# Editing a minibinder against PyrR

An exposed protein strand poses a particular chemical problem: a partner has to satisfy its backbone hydrogen-bonding groups while also accommodating the oily and charged side chains around it. The site on the bifunctional protein PyrR from Lentisphaerota combined such a strand with neighboring loops and helices, and the partner was a 93-residue minibinder. Every structure and outcome described here came from computation, and no affinity was measured.

Target sequence, possibly a single domain: MDSTPDKTHLMDAEEISALIDKIAQEICDKNKYANQDDFVFIGIHRGGVPLAERLVKSIEKKARFLPPLGTLDISMYRDDIGMRKTLPYIFETRIPFDINGKVIILVDDVLQSGRSIRAALDAITDYGRPAIVRLATLLDRGLREFPINADYVGKFVDVPPEERIKINWHEYCGEEDYVYTVRNRKESIS

Starting binder: SKEAAAERLAKELVELLKSSEDPDVVVEPEDVEEIREKARTIVLEGIQAYAARIPSGLAFLVRPLPAIEPGTLRYRLKDLQNPSNIREVTVPV

Backbone model:
């Protein structure tokens, strides 16, 4: 093993696009009799935001209605916040609509432990009382630590537990989208 | 006016953050300007849930509440570094 590469390609932009379209179609199909005005989307920073943006655009094409979209930072609601000596980095929570009585489609890019979703649910209680919260995720890799599952899943993936899943979003990096896994921190541990 | 309401909201946010008993929490003049800009966004764009941390580390949440009196806006303000530090304010438009 020369130079210890730690990055493995998992999915390209075309596959990501197809999964996003699949999720958008499922949301439309399962809610075709519901009032469109009741639905809002909230993307969890960071990776949930570009996913949510693309989902609402796909839904607009399918249902001729662009759902309202907000963004949510959860760093202040993590269960380990009181153990830190410095404030964690916060992106901006910006929700330009009333969530009371709404069906929130909460969006995160990779579902693993469920801890980020628990924190998002806690954060939402500061902003109002939705009627329903549903969860959409691009990838479910398992390894749950909380009893939390998504209502809409792009793909279930089987990735070794020691590896982390990363998604490069064009919106953040300027390069074409792809999914990869990262491991091999042996040099820093020894 | 909405501009006057935004200025009043900014003042209330500054007072909330200054009321912290944490000695590491200090509100500087440049923080006040950052808070003013955020308050203008909240009021002028009609934001229904807002939270941010400004560069100095001050962090806050603003949520509109239903108005009680005509010609006013109501907000719930929360200091995210000291979450029990909560204030409800009414600002004239």
């Amino acid at each position: 093993m020369d130079s210890t590469p730690d990055k493995t390609h998992l999915m390209d932009a075309e596959e990501i696009s197809a999964l996003i379209d699949k999720i958008a179609q499922e949301i439309c199909d399962k809610n075709k009799y519901a009032n469109q005005d009741d639905f809002v989307f909230i993307g969890i920073h960071r990776g949930g935001v570009p996913l949510a943006e693309r989902l609402v655009k796909s839904i607009e094409k399918k249902a001729r209605f662009l759902p309202p979209l907000g963004t949510l930072d959860i760093s202040m609601y993590r269960d380990d916040i009181g153990m830190r000596k410095t404030l964690p980095y916060i992106f901006e929570t910006r929700i330009p609509f009333d969530i009371n009585g709404k069906v929130i489609i909460l969006v995160d890019d990779v579902l693993q432990s469920g801890r980020s979703i628990r924190a998002a649910l806690d954060a939402i209680t500061d902003y109002g009382r939705p009627a329903i919260v549903r969860l959409a995720t691009l990838l479910d890799r398992g390894l749950r630590e909380f009893p939390i599952n998504a209502d809409y899943v792009g793909k279930f993936v089987d990735v070794p537990p020691e590896e982390r899943i990363k998604i490069n979003w064009h919106e953040y990096c300027g390069e074409e989208d792809y999914v990869y896994t990262v491991r091999n921190r042996k040099e820093s541990i020894s | 006016s909405k501009e006057a309401a935004a200025e009043r909201l900014a003042k209330e946010l500054v007072e909330l953050l200054k009321s912290s008993e944490d000695p590491d929490v200090v509100v500087e003049p440049e923080d006040v300007e950052e808070i003013r800009e955020k308050a203008r966004t909240i009021v002028l764009e009609g934001i229904q849930a807002y939270a941010a941390r400004i560069p100095s580390g001050l962090a806050f949440l603003v949520r509109p509440l239903p108005a009680i009196e005509p010609g006013t806006l109501r907000y719930r303000l929360k200091d995210l570094q000291n979450p029990s530090n909560i204030r409800e304010v009414t600002v004239p438009v």

In the starting model, the binder's first strand paired with the backbone of target Thr93 and Ile95, while its second and third strands faced a helix bearing target Asp126 and Tyr127. A script chose the edits, all in the binder, and applied each set to the running best, initially this starting design.

1. The first candidate carried Q48Y/R53Q, both in the first strand. Binder Gln48 had paired with the backbone of target Ile95 and rested against Pro96, Phe97 and Asp98, while binder Arg53 lay on target Leu87 and Ile90. Predicted binding was improved, and both edits were kept. Tyr48 preserved the pairing, lay against Phe97 and Asp98, and hydrogen-bonded to target Asn100. Gln53 stayed on Ile90 and bonded to its backbone. Either new hydrogen bond may have helped, offsetting the loss of binder Leu80's contact with target Met76.

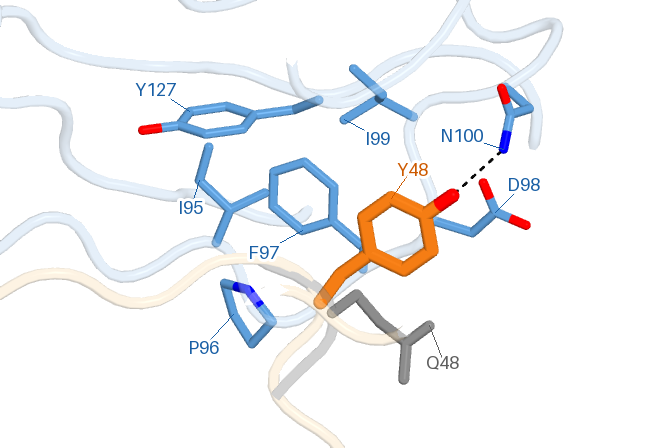
Q48Y near target Ile95, Phe97, Asp98 and Asn100, with the old side chain gray, the new one orange and target residues blue. These views use one predicted model apiece and draw its polar contacts as dashes; the text follows the consensus of the predictions, so the two can differ.

2. A49G removed the methyl group of binder Ala49, which had touched target Ile95 and Tyr127 while its backbone paired with Ile95. This candidate scored far above the running best and replaced it. Gly49 retained only the pairing. Binder Leu61 and Lys78 engaged target Asp126, the latter through a salt bridge, and binder Arg63 lost its bond to that residue's backbone. Glycine usually destabilizes strands, but here even a methyl group may have kept the surfaces from settling together.

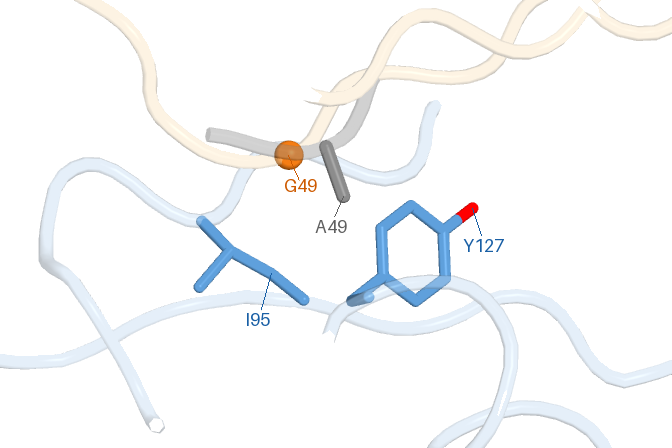
A49G beside target Ile95 and Tyr127.

3. D79E lengthened an acidic side chain in the third strand, where binder Asp79 had made no lasting contact with the target. The candidate scored above the running best, so Glu79 was carried forward. It made no lasting contact either, although binder Gln81 now lay against target Met76. Glutamate suits strands better than aspartate does, so the benefit may have been indirect.

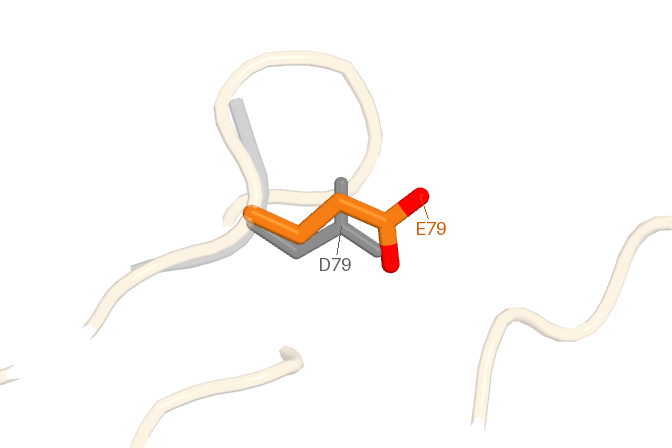
D79E, with no target residue near enough to draw.

4. Next came A51S/R63Y. Binder Ala51 had paired with the backbone of target Thr93, and binder Arg63 had rested on target Tyr127. Predicted binding was reduced, and neither edit was retained. Ser51 kept the pairing and added a hydrogen bond to Thr93, and binder Leu80 reached target Met76 and Tyr77, but Tyr63 only grazed target Asp126 and Tyr127. Weaker packing at position 63 was a plausible cost, though the edits could not be separated.

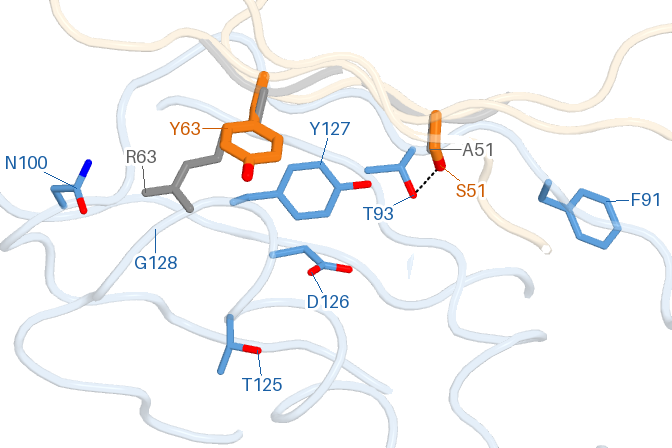
A51S/R63Y with target Thr93, Asp126 and Tyr127.

5. D22N/I47M altered two loop residues. Binder Asp22 had no persistent target contact, whereas binder Ile47 touched target Pro96. The pair improved predicted binding and joined the running best. Asn22 stayed out of the interface, but Met47 spanned target Arg94 and Pro96, and binder Tyr50 also settled against Arg94. Flexible methionine may have fitted well along the hydrocarbon portion of that arginine, although a contribution from Asn22 remained possible.

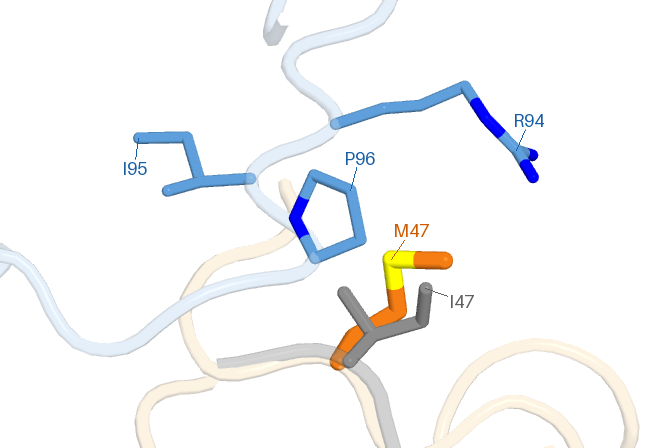
I47M next to target Arg94, Ile95 and Pro96.

6. This candidate combined V26E/Y50L/Q81L. Binder Val26 had not engaged the target. Binder Tyr50 had hydrogen-bonded to target Glu92 and lain against Glu92 and Arg94, and binder Gln81 had touched target Met76, Leu87 and Ile90. It scored far below the running best and was discarded. The binder shifted on the target, with Glu26 and Leu50 making no stable contact and Leu81 reaching only Leu87. Leucine lacks both tyrosine's hydroxyl and its broad ring, making position 50 a likely contributor, but any of the edits could have mattered.

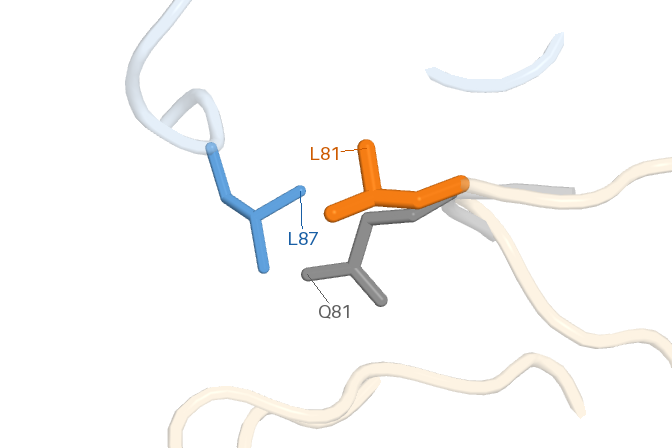
Q81L near target Leu87, with the old binder superimposed on the new pose.

7. R63Y/K78L replaced two positive residues: binder Arg63, which lay on target Tyr127, and binder Lys78, which formed a salt bridge with target Asp126. Predicted binding was greatly reduced, leaving the running best in place. Tyr63 now hydrogen-bonded to target Asp73 and the backbone of Ser75 and Met76, and touched Met76, Tyr77 and Ile90. Leu78 also met Met76. These different partners suggested that the binder had lost its hold on the Asp126 helix, perhaps because leucine could not maintain the salt bridge.

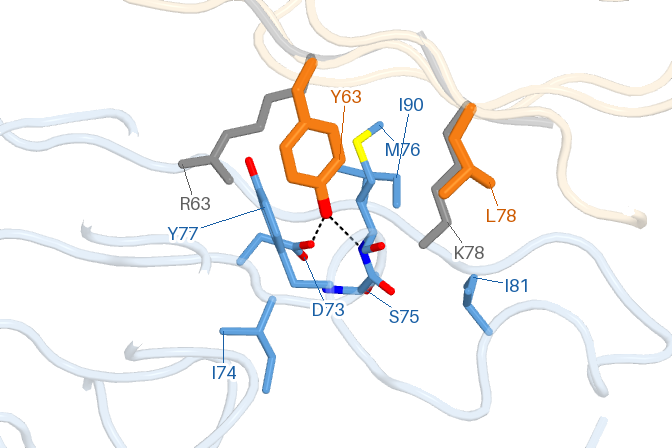
R63Y/K78L near target Asp73, Ser75, Met76, Tyr77 and Ile90, with the old binder overlaid on the new pose.

8. V62I/R63Y changed neighbors in the second strand. Binder Val62 had only brushed target Tyr127, against which binder Arg63 packed. The result scored below the running best and was set aside. Ile62 remained marginal, Tyr63 lay on target Asp126, and binder Leu61 lost Tyr127. Contacts gained elsewhere, binder Lys38 with target Glu92 and binder Leu80 with target Met76, evidently did not compensate. Every candidate containing Tyr63 had lost that position's packing on Tyr127, a suggestive pattern, although R63Y was never tested alone.

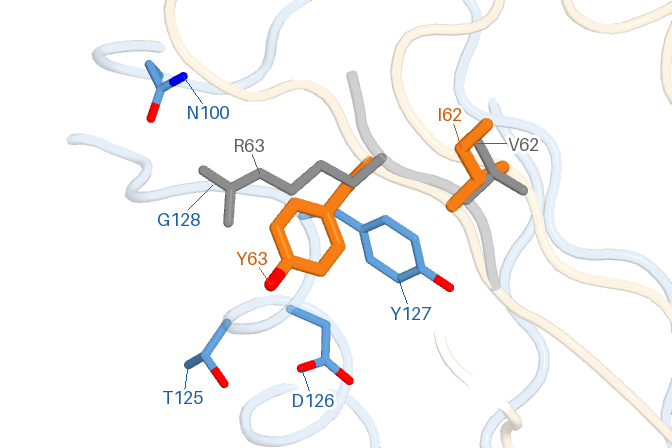
V62I/R63Y beside target Asp126 and Tyr127.

9. In K38N/Y48F/G49Y, binder Lys38 had been in faint contact with target Glu92. Binder Tyr48 and Gly49 had both paired with target Ile95, with Tyr48 also lying on Pro96, Phe97 and Asp98. Predicted binding fell sharply, and the edits were dropped. Asn38 made no lasting contact. Phe48 spread onto target Ile99 and Tyr127, while Tyr49 pressed on target Thr93, Ile95 and Tyr127 and hydrogen-bonded to Tyr77. Binder Leu61 and Arg63 both lost their packing on Tyr127, so the added ring at position 49 may have wedged the second strand away.

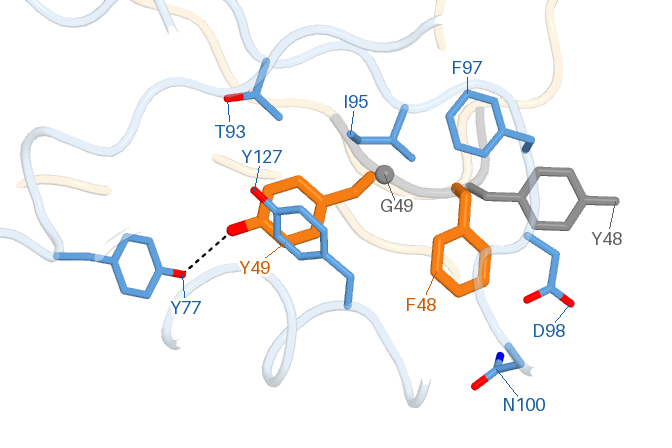
Y48F/G49Y among target Tyr77, Thr93, Ile95, Phe97 and Tyr127.

10. A51T/A52N enlarged two first-strand residues. Binder Ala51 had paired with target Thr93, and binder Ala52 had skimmed target Glu92. The candidate landed far below the running best and went no further. Thr51 kept the pairing, packed on Thr93 and hydrogen-bonded to target Tyr127, while Asn52 touched and bonded to Glu92. These gains did not explain the decline, though crowding or the cost of stripping water from polar groups might have.

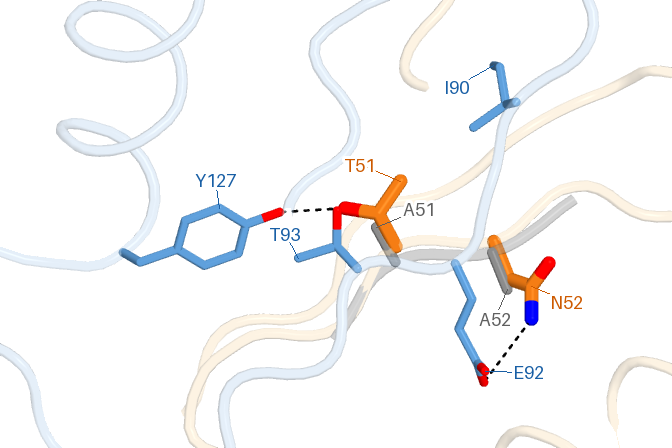
A51T/A52N with target Glu92, Thr93 and Tyr127.

11. G49Q/Q53M followed. Binder Gly49 had offered only its backbone to target Ile95, and binder Gln53 had rested on target Ile90 and bonded to its backbone. A large reduction in predicted binding kept both edits out of the running best. Gln49 occupied the space by target Ile95 and Tyr127, while Met53 touched target Tyr89 and Ile90 without the hydrogen bond. Crowding at position 49 again fitted the result, but the missing bond could have shared the blame.

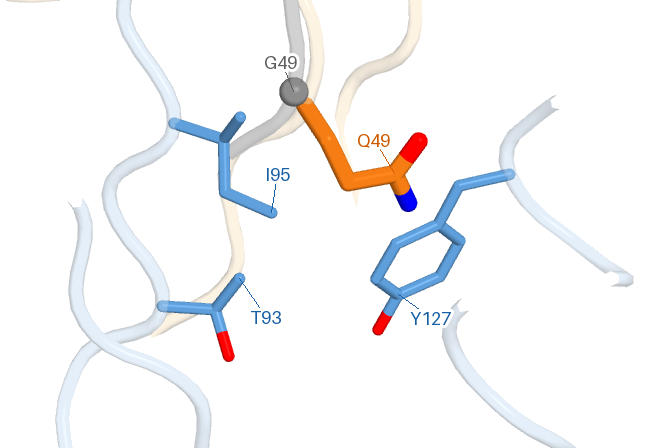
G49Q near target Thr93, Ile95 and Tyr127.

12. A59K/L61R/K78R added positive charge. Binder Ala59 had grazed target Ile90, binder Leu61 had covered target Asp126 and Tyr127, and binder Lys78 had formed the salt bridge to Asp126. This combination scored below the running best and was not adopted. Lys59 lay on Ile90 and bonded to the backbone of target Pro88. Arg61 kept leucine's contacts, bonded to target Tyr77 and took over the salt bridge, leaving Arg78 without a stable partner. The bridge had merely moved, possibly at the price of burying charge where leucine had sufficed.

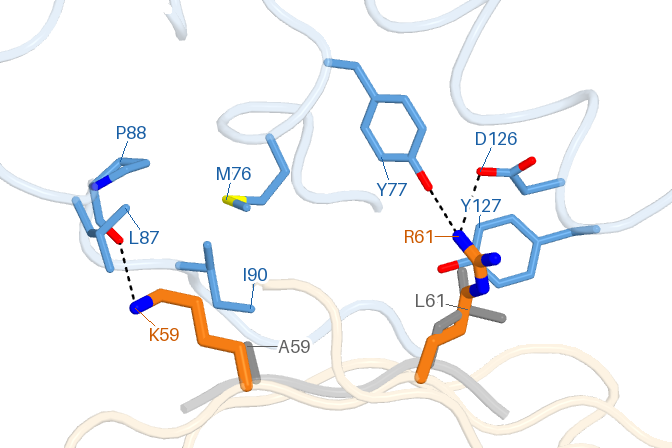
A59K/L61R near target Tyr77, Pro88, Ile90, Asp126 and Tyr127.

13. A52I stood alone, replacing the binder alanine that lightly touched target Glu92. Predicted binding was reduced, so Ala52 stayed. Ile52 packed against Glu92, as Asn52 had. With both a polar and a nonpolar replacement appearing in lower-scoring candidates, extra bulk beside that carboxylate seemed unhelpful, though only isoleucine was tested in isolation.

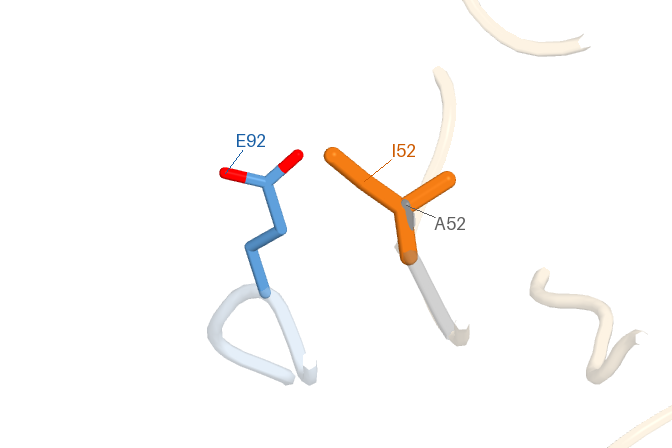
A52I beside target Glu92.

14. E28T removed a negative charge from a binder loop, where Glu28 had no persistent target contact. Predicted binding was essentially unchanged, and the running best kept Glu28. Thr28 did not engage the target either, consistent with a position that had little influence on the interface.

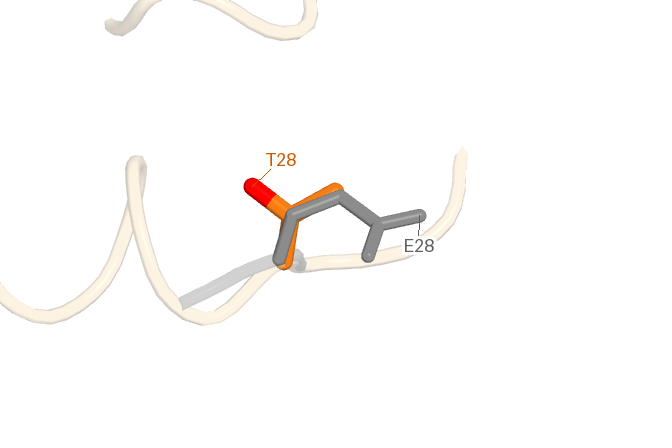
E28T, with no target residue within drawing range.

15. K11E/L16F/P64R changed binder Lys11 and Leu16 in the first helix and Pro64 in the second strand, none of which had lasting target contacts. The candidate scored above the running best and succeeded it. The new residues also stayed off the target, but binder Lys38 formed a salt bridge with target Glu92, and binder Lys78 packed against target Asp126. A subtle adjustment of the binder's fold was possible, but the contacts did not reveal which edit mattered.

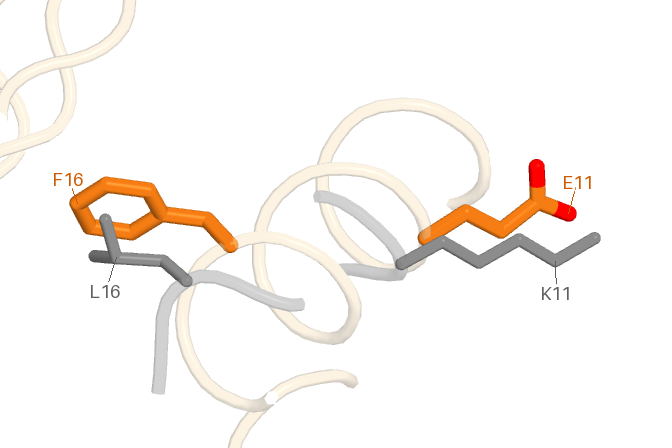
K11E/L16F, with no target residue close enough to appear.

16. Y48K/G49R placed positive side chains on the binder residues that paired with target Ile95, one of which, Tyr48, had also lain on target Phe97 and Asp98. The candidate scored far below the running best and was rejected. No reliable bound arrangement was predicted, so new contacts could not be assigned. Losing the ring at position 48, forcing arginine into position 49, or both may have disrupted the pairing.

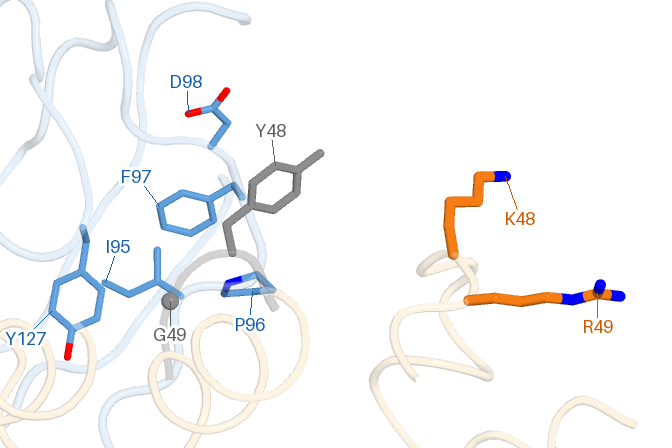
Y48K/G49R superimposed on the earlier design's pose, near target Ile95, Phe97, Asp98 and Tyr127.

The best design overall was candidate 15, which had accumulated K11E/L16F/D22N/I47M/Q48Y/A49G/R53Q/P64R/D79E. It scored far above the starting design, and its interface was predicted with confidence.

Final binder: SKEAAAERLAEELVEFLKSSENPDVVVEPEDVEEIREKARTIVLEGMYGYAAQIPSGLAFLVRRLPAIEPGTLRYRLKELQNPSNIREVTVPV

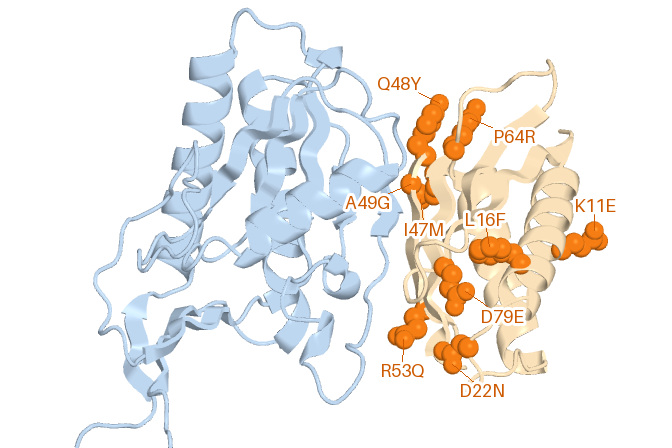
The final complex, with the target pale blue, the binder pale orange and side chains that differ from the start as orange spheres.

The predictions favored a binder whose positions 48, 49 and 51 paired closely with the backbone of target Ile95 and Thr93. Glycine at 49 was the clearest preference, with alanine retained at 51 and 52. Larger side chains belonged around this compact center: binder Met47 on target Arg94 and Pro96, Tyr48 on Phe97 and Asp98, Tyr50 on Glu92 and Arg94, and Gln53 bonding to the backbone of Ile90. Most of these were tested only in combination, so their individual roles were less certain.

Beyond the strand, the favored model placed binder Leu61 and Arg63 against target Tyr127, and binder Leu80 and Gln81 against target Met76. Salt bridges joined binder Lys78, Lys38 and Glu45 to target Asp126, Glu92 and Arg94, respectively. The predictions argued against bulk at binder positions 49, 51 and 52, and more tentatively against tyrosine at 63 or giving up Tyr50 or Lys78. Added contacts often accompanied lower scores, so the side chains to avoid appeared to be those that crowded the paired strands or loosened the hold on target Asp126 and Tyr127.